A lone histidine sits on a strand at the binding site of this target, a ubiquitin-like domain-containing protein from Triticinae. The site also takes in aliphatic side chains, the acidic end of a helix and an arginine-bearing tail.

Target sequence: MRIFVEHLTGLTVTFRVYGDYTIFGVKEKVSDELSVCTSQQRLIFKGNQLEDGRTLDDYNVQNDSTLTLVLRLRACQ

The binder is a nanobody of 113 residues, starting from: QVQLQESGGGLVQAGGSLRLSCAASGNTFRLLIMGWYRQAPGKEREFVAAIDVLGNTDYADSVKGRFTISRDNAKNTVYLQMNSLKPEDTAVYYCASTDQRYWGQGTQVTVSS

In silico complex, binder last:
Amino acid sequence: MRIFVEHLTGLTVTFRVYGDYTIFGVKEKVSDELSVCTSQQRLIFKGNQLEDGRTLDDYNVQNDSTLTLVLRLRACQ
Amino acid sequence: QVQLQESGGGLVQAGGSLRLSCAASGNTFRLLIMGWYRQAPGKEREFVAAIDVLGNTDYADSVKGRFTISRDNAKNTVYLQMNSLKPEDTAVYYCASTDQRYWGQGTQVTVSS
């Protein structure tokens, strides 16, 4: 399926993913695209902060869903 | 995909000031967090400062109050204003992406007593 990840600046990036992808796996794709560490990322969907060990299916993320990316300015771990 | 180039290094007396520039080219609209790092001879590379696209900043304790990071999104350029320089600030200064995937070639800063 196709999902969108949108930063607060309005910058939006698109990913092709499967519903069984973990949230951590999605953060790794964002890291590759935007050169930010996974530890700096928070992903929000329908008001919920998504947990790294859960999957997109666990949150009922569907085709053409938008996840909100929030960044924390901290050292990469 | 992204190229970074530092400039503005040089020789300066203690107590002096320098401004470093880091020009970014390529797919720069995706660089949401940028940083400055430095490496003195015989030492490991260390964090100096970071800035995000919204203007939030972070600094190493050793440079707080003396160094200021800024960015000009229209010029795709990040700056490091270094004031009250000390001999221990002598190093090669690098700009880099926050995940350290992209690095400039470095610019030498030498602070004489």
């Amino acid at each position: 399926m196709r999902i969108f990840v949108e930063h607060l600046t309005g910058l939006t990036v698109t990913f092709r993913v499967y519903g069984d992808y973990t949230i951590f796996g999605v953060k790794e794709k964002v890291s590759d695209e935007l050169s930010v560490c996974t530890s700096q990322q928070r992903l929000i969907f329908k008001g919920n902060q998504l947990e790294d060990g859960r999957t997109l299916d666990d949150y009922n993320v569907q085709n053409d869903s938008t996840l909100t990316l929030v960044l924390r300015l901290r050292a990469c771990q | 995909q992204v190229q970074l180039q530092e400039s503005g290094g040089g020789l300066v007396q203690a107590g002096g000031s320098l401004r470093l520039s880091c020009a970014a080219s390529g797919n720069t609209f995706r660089l949401l967090i940028m940083g400055w790092y430095r490496q003195a001879p015989g030492k490991e590379r260390e964090f100096v400062a970071a800035i995000d696209v919204l203007g939030n900043t972070d600094y190493a304790d050793s440079v707080k109050g003396r160094f200021t990071i800024s960015r000009d999104n229209a010029k795709n350029t990040v700056y490091l204003q270094m004031n009250s320089l000390k001999p221990e600030d002598t190093a090669v200064y690098y700009c880099a992406s926050t995940d350290q995937r992209y690095w400039g070639q470095g610019t030498q800063v030498t602070v004489s007593s």

Both chains are numbered sequentially, without an antibody numbering scheme. All structures and binding effects here are computed, and would need experiments to confirm them.

Initially, binder L32 in CDR1 lies against that histidine, target H7, and neighbouring leucines. CDR2 reaches target T9 and L73, while CDR3 meets the target around D32, V36 and Q40. Each candidate is made from the reference, the best design so far, and compared with it.

## Candidate 1: positions 33 and 102

Is I33T+Y102K beneficial, detrimental or neutral? Strongly detrimental, by prediction, so the starting design remains the reference.

Binder I33 in CDR1 rests against target V36, L71 and L73, whereas Y102 in CDR3 only grazes target S35. The candidate cannot be placed reliably. A smaller, polar threonine probably suits that hydrophobic patch poorly, though the lysine may contribute.

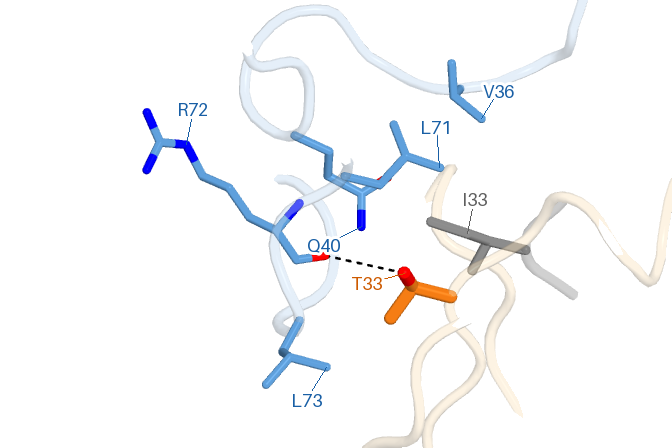
I33T near target V36, L71 and L73, with the old side chain in gray, the new in orange and target residues in blue. Only one of the repeated predictions is pictured each time, with dashes for its possible hydrogen bonds; a bond that most other predictions lack is treated as absent in the text.

## Candidate 2: positions 30 and 56

What is the expected binding outcome of R30F+N56S? Probably unchanged binding, and neither substitution is kept.

Phenylalanine at CDR1 position 30 retains contact with target L34 but gives up arginine's salt bridge to target E33. Either residue at CDR2 position 56 just brushes target L73. The salt bridge appears dispensable, or the new hydrophobic ring compensates.

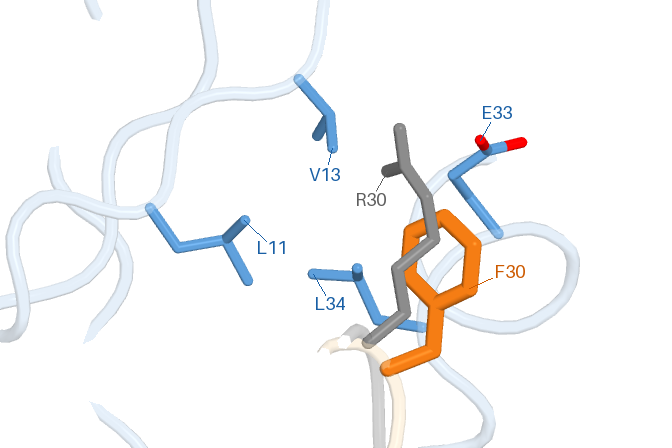
R30F beside target E33 and L34.

## Candidate 3: positions 31, 58 and 99

Which should bind more tightly, L31I+D58E+D99K or the reference? The reference, by a wide predicted margin, so it stays.

In the reference, L31 makes no lasting contact, D58 meets target L73, and D99 lies against target S35 and V36. No dependable binding arrangement emerges for the candidate. Reversing the charge at 99 in CDR3 is the most drastic change, but its effect is not isolated.

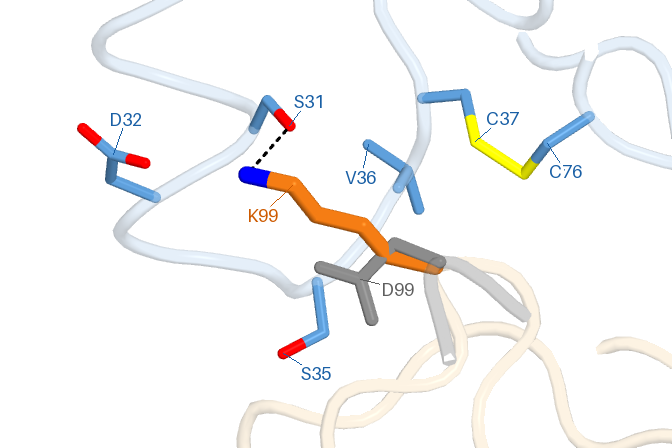
D99K near target S35, V36 and C37.

## Candidate 4: positions 30, 58 and 98

Does R30K+D58L+T98S compromise recognition of the target? No, predicted recognition improves, and this becomes the reference.

K30 trades the salt bridge for hydrogen bonds to the backbone of target D32 and E33, and lies along target L34 and S35. Its amine plausibly suits the exposed carbonyls at a helix end. L58 in CDR2 adds target R74 to its L73 contact. S98 keeps the hydrogen bond to target Q40 but loses packing against Q40 and V36. Binder F29 also gains target V13 and L34, so the credit cannot be assigned.

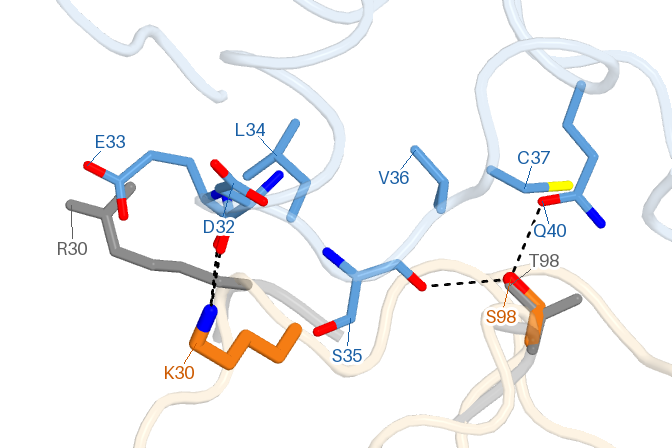
R30K and T98S with target D32, E33, L34, S35 and Q40.

## Candidate 5: positions 30 and 32

Does K30R+L32I damage binding? It does; predicted binding suffers badly, and both substitutions are dropped.

R30 regains the salt bridge to target E33 but loses the backbone bond to target D32 and the contacts with L34 and S35. I32 meets the same target residues as leucine: L11, L34 and L71. Binder F29 loses target V13. A salt bridge seems no guarantee of improvement, though these shifts hardly explain so large a fall.

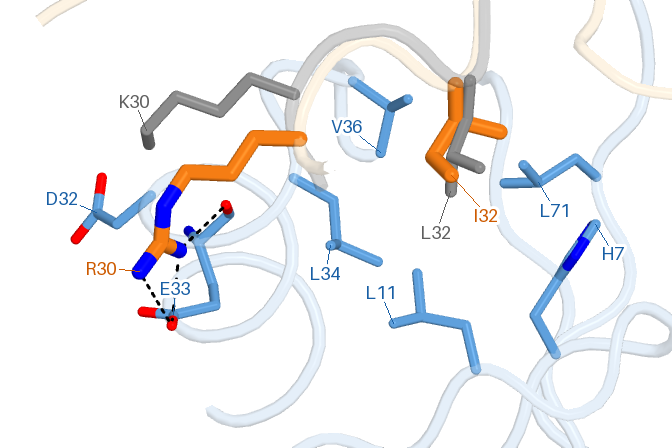
L32I and K30R among target L11, D32, E33, L34 and L71.

## Candidate 6: positions 29 and 31

Is F29R+L31T favourable or unfavourable for binding? Favourable in the prediction, making this the new reference.

In CDR1, F29 touches target L11, V13 and L34, while R29 keeps only L11. Position 31 has no stable contact either way. Binder Y102 gains target S35, and L54 loses target T9. The contacts do not explain the gain; a positive charge near the acidic helix may help.

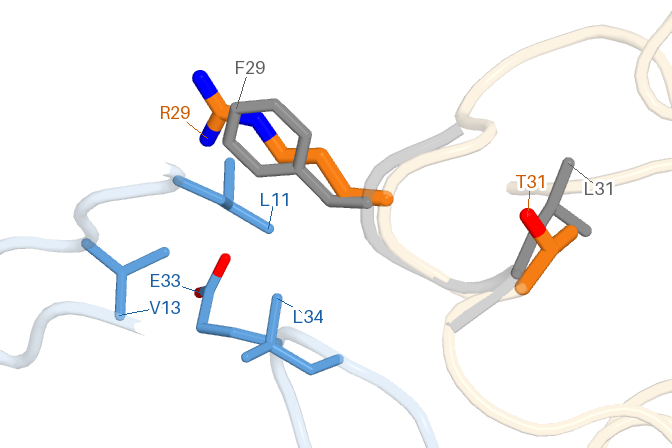
F29R and L31T near target L11, V13, E33 and L34.

## Candidate 7: positions 32 and 102

Would you call L32N+Y102F beneficial, detrimental or neutral? Highly detrimental, as modelled, and it is set aside.

Binder L32 nestles among target L11, L34 and L71, which N32 only skims. F102 preserves tyrosine's contact with target S35. The likelier cause is therefore the polar amide, placed among leucines that offer it no side-chain hydrogen bonds.

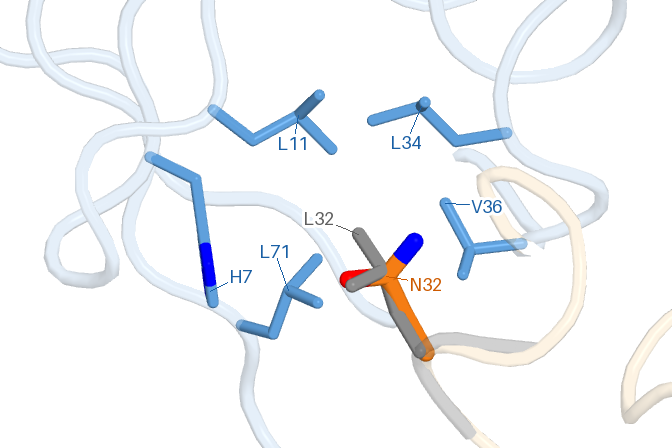
L32N amid target H7, L11, L34, V36 and L71.

## Candidate 8: positions 30, 32 and 58

What binding outcome is expected from K30G+L32I+L58D? Probably diminished binding, so the reference holds.

Without a side chain, G30 loses lysine's hydrogen bonds to the target helix. I32 exchanges target L11 for H7, and D58 forms a salt bridge with target R74. The new charge pair apparently cannot offset the changes in CDR1, although the individual effects are unknown.

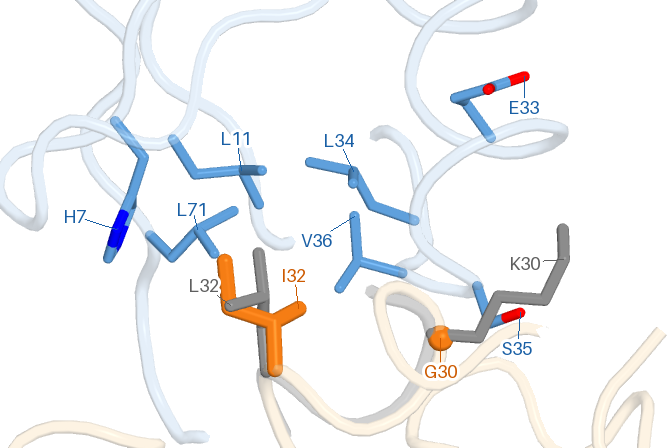
L32I and K30G near target H7, L11, E33, L34 and L71.

## Candidate 9: positions 51 and 56

Which binds more tightly in the model, I51M+N56S or the reference? Neither; they look equivalent, and the reference is retained.

Both CDR2 positions make only glancing contact with target L73, before and after. Binder L32 gains target H7 and L54 gains target L8, with no evident benefit. These substitutions seem too peripheral to matter.

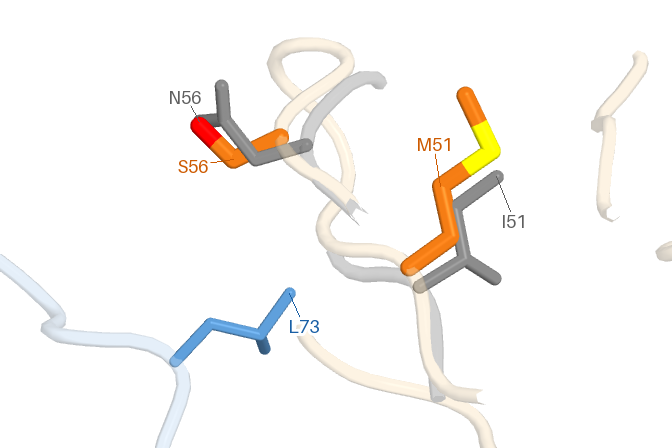
I51M and N56S beside target L73.

## Candidate 10: positions 51 and 99

Does I51V+D99S compromise recognition? Yes, predicted recognition is compromised, and neither substitution is adopted.

V51 stays marginal to target L73. S99 keeps aspartate's backbone-to-backbone hydrogen bond with target S35, adds a bond to that serine's side chain and reaches target V36. These extra contacts do not account for a decline; losing the negative charge may matter.

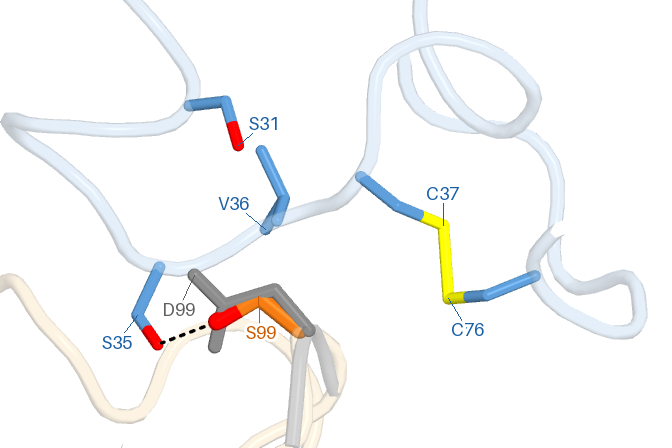
D99S near target S35 and V36.

## Candidate 11: positions 30, 56 and 99

Is binding damaged by K30R+N56G+D99N? It is; computed binding suffers, leaving the reference in place.

R30 keeps the bond to the backbone of target E33 but loses the one to D32. G56 remains at the fringe of target L73. N99 adds hydrogen bonds to target S31 and contacts with V36 and C37. Again a better-connected but uncharged residue at 99 accompanies a decline, though arginine could be responsible.

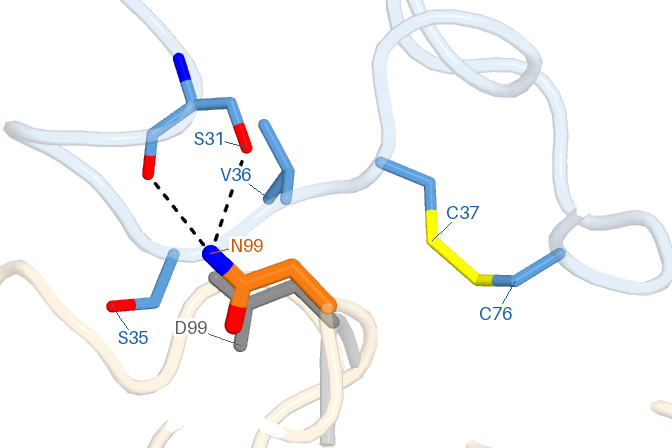
D99N with target S31, S35, V36 and C37.

## Candidate 12: positions 30, 99 and 100

Is K30R+D99M+Q100N favourable or unfavourable? Very unfavourable for predicted binding, so it is discarded.

Here R30 reproduces lysine's contacts, and position 100 makes no consistent contact with either residue. M99 leaves target S35, losing the backbone hydrogen bond, and leans on target V36 and C37. This points tentatively to position 99, where a long hydrophobic side chain may displace CDR3.

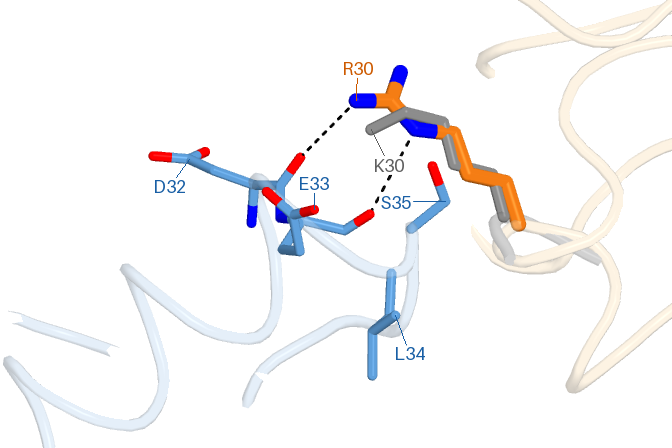
K30R alongside target D32, E33, L34 and S35.

## Candidate 13: positions 52, 57 and 98

Which describes D52W+T57V+S98T: beneficial, detrimental or neutral? Beneficial, by prediction, and it takes over as the reference.

D52 in CDR2 hardly reaches target L73, but W52 spreads across target R72, L73 and R74 and hydrogen-bonds to the R72 backbone. A broad indole plausibly suits these long side chains. V57 remains peripheral. The restored T98 keeps the hydrogen bond to target Q40 and adds packing against V36, Q40 and C76. Either gain could outweigh the losses: binder I33 and L58 leave target L73, and D99 loses its backbone bond to target S35.

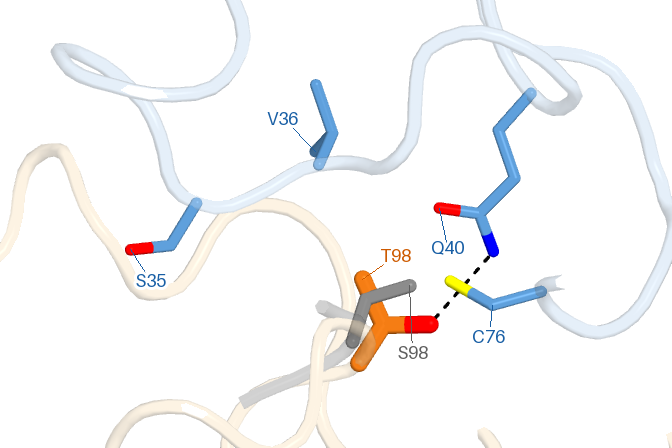
S98T among target V36, Q40 and C76.

## Candidate 14: positions 30, 97 and 101

What is K30N+S97D+R101P expected to do to binding? Probably diminish it greatly, so the reference stands.

In the reference, K30 bonds to the target helix backbone, S97 grazes target S35, and R101 in CDR3 forms a salt bridge with target D32. The candidate has no trustworthy bound structure. Removing both positive charges and adding a negative one likely suits the acidic helix poorly, and proline may distort the loop.

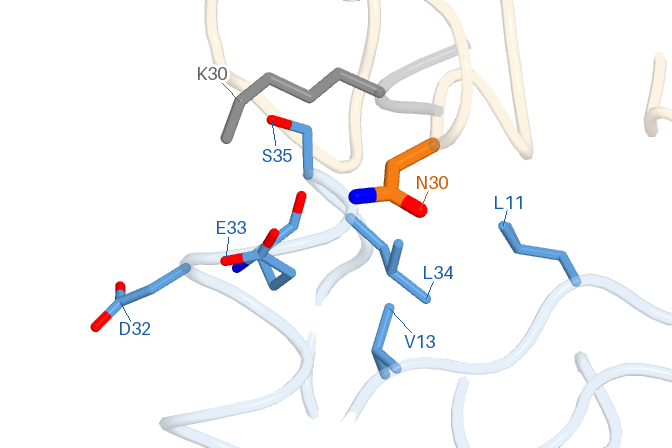
K30N, laid onto the earlier design's pose, near target D32, E33, L34 and S35.

## Candidate 15: positions 33, 53 and 98

Between I33E+V53M+T98E and the reference, which should bind more tightly? The reference is predicted to, by far, and is kept.

Binder I33 and T98 both touch target V36, and V53 in CDR2 meets target T9. The candidate's placement is uncertain. Burying carboxylates against a hydrophobic patch would be costly, a likely but untested explanation.

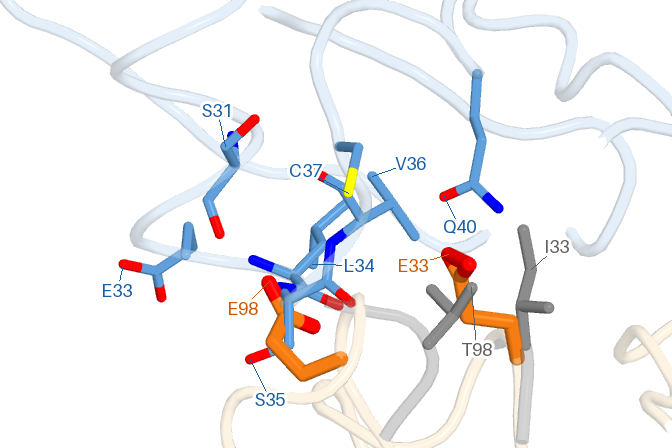
T98E and I33E, laid onto the earlier design's pose, near target V36 and Q40.

## Candidate 16: positions 54, 98 and 99

Is recognition compromised by L54I+T98Y+D99L? Yes, severely in the prediction, and nothing carries forward.

In the reference, L54 in CDR2 covers target H7, L8 and T9, T98 fits beside target V36 and Q40, and D99 touches target S35. The candidate yields no convincing complex. Tyrosine may be too bulky for threonine's place, though the other substitutions could also hurt.

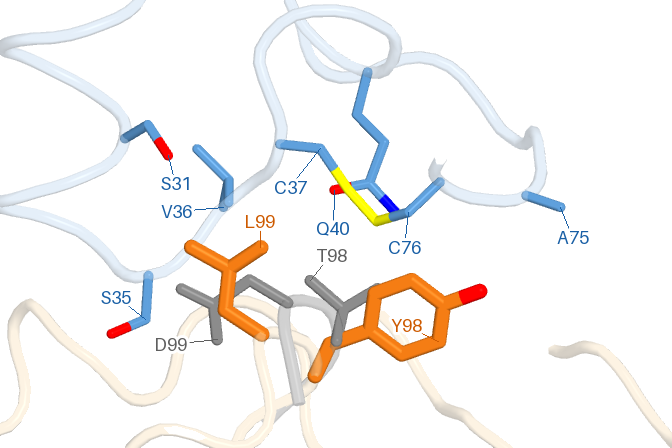
T98Y and D99L near target S35, V36, Q40 and C76.

## Candidate 17: positions 29, 52 and 101

Does R29I+W52L+R101W harm binding? It does; modelled binding suffers heavily, and the reference is unchanged.

In the current reference, R29 forms a salt bridge with target E33, R101 forms one with target D32, and W52 covers the target's tail. The candidate's position cannot be settled. None of its new side chains can form those salt bridges, and leucine lacks the indole's breadth, so several losses probably combine.

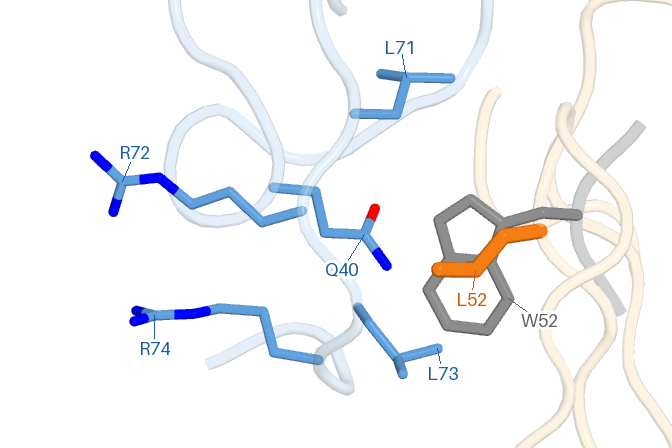
W52L, laid onto the earlier design's pose, beside target R72, L73 and R74.

## The resulting design

Candidate 13 is the best overall, with a confidently modelled interface and far better predicted binding than the start. It carries F29R+R30K+L31T+D52W+T57V+D58L, position 98 having returned to threonine.

Final sequence: QVQLQESGGGLVQAGGSLRLSCAASGNTRKTLIMGWYRQAPGKEREFVAAIWVLGNVLYADSVKGRFTISRDNAKNTVYLQMNSLKPEDTAVYYCASTDQRYWGQGTQVTVSS

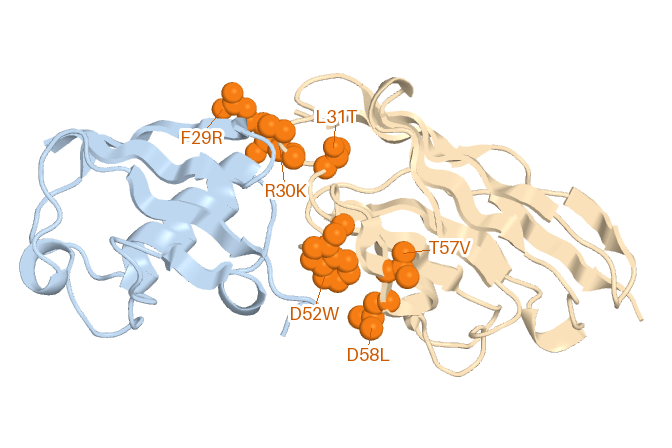
The final complex, with the target pale blue, the binder pale orange and side chains that differ from the start as orange spheres.

## What the target wants

The predictions favour a hydrophobic centre: binder L32 and I33 against target L11, L34, V36 and L71. Around the acidic helix end, they favour positive side chains, with R29 pairing with target E33, R101 with target D32, and K30 reaching the backbone. In CDR2, they favour broad W52 and aliphatic L58 on the target's tail, with V53 and L54 by target T9. In CDR3, they favour a small hydroxyl-bearing residue at 98 for target Q40, and aspartate at 99 beside target S35.

The predictions argue against polar residues at 32 or 33, bulk or charge at 98, replacing D99, and stripping positive charge from the helix contacts. Binder positions 51 and 56 appear to offer little. Since every candidate combines substitutions, these preferences are inferences, and extra hydrogen bonds or salt bridges alone do not reliably signal better predicted binding.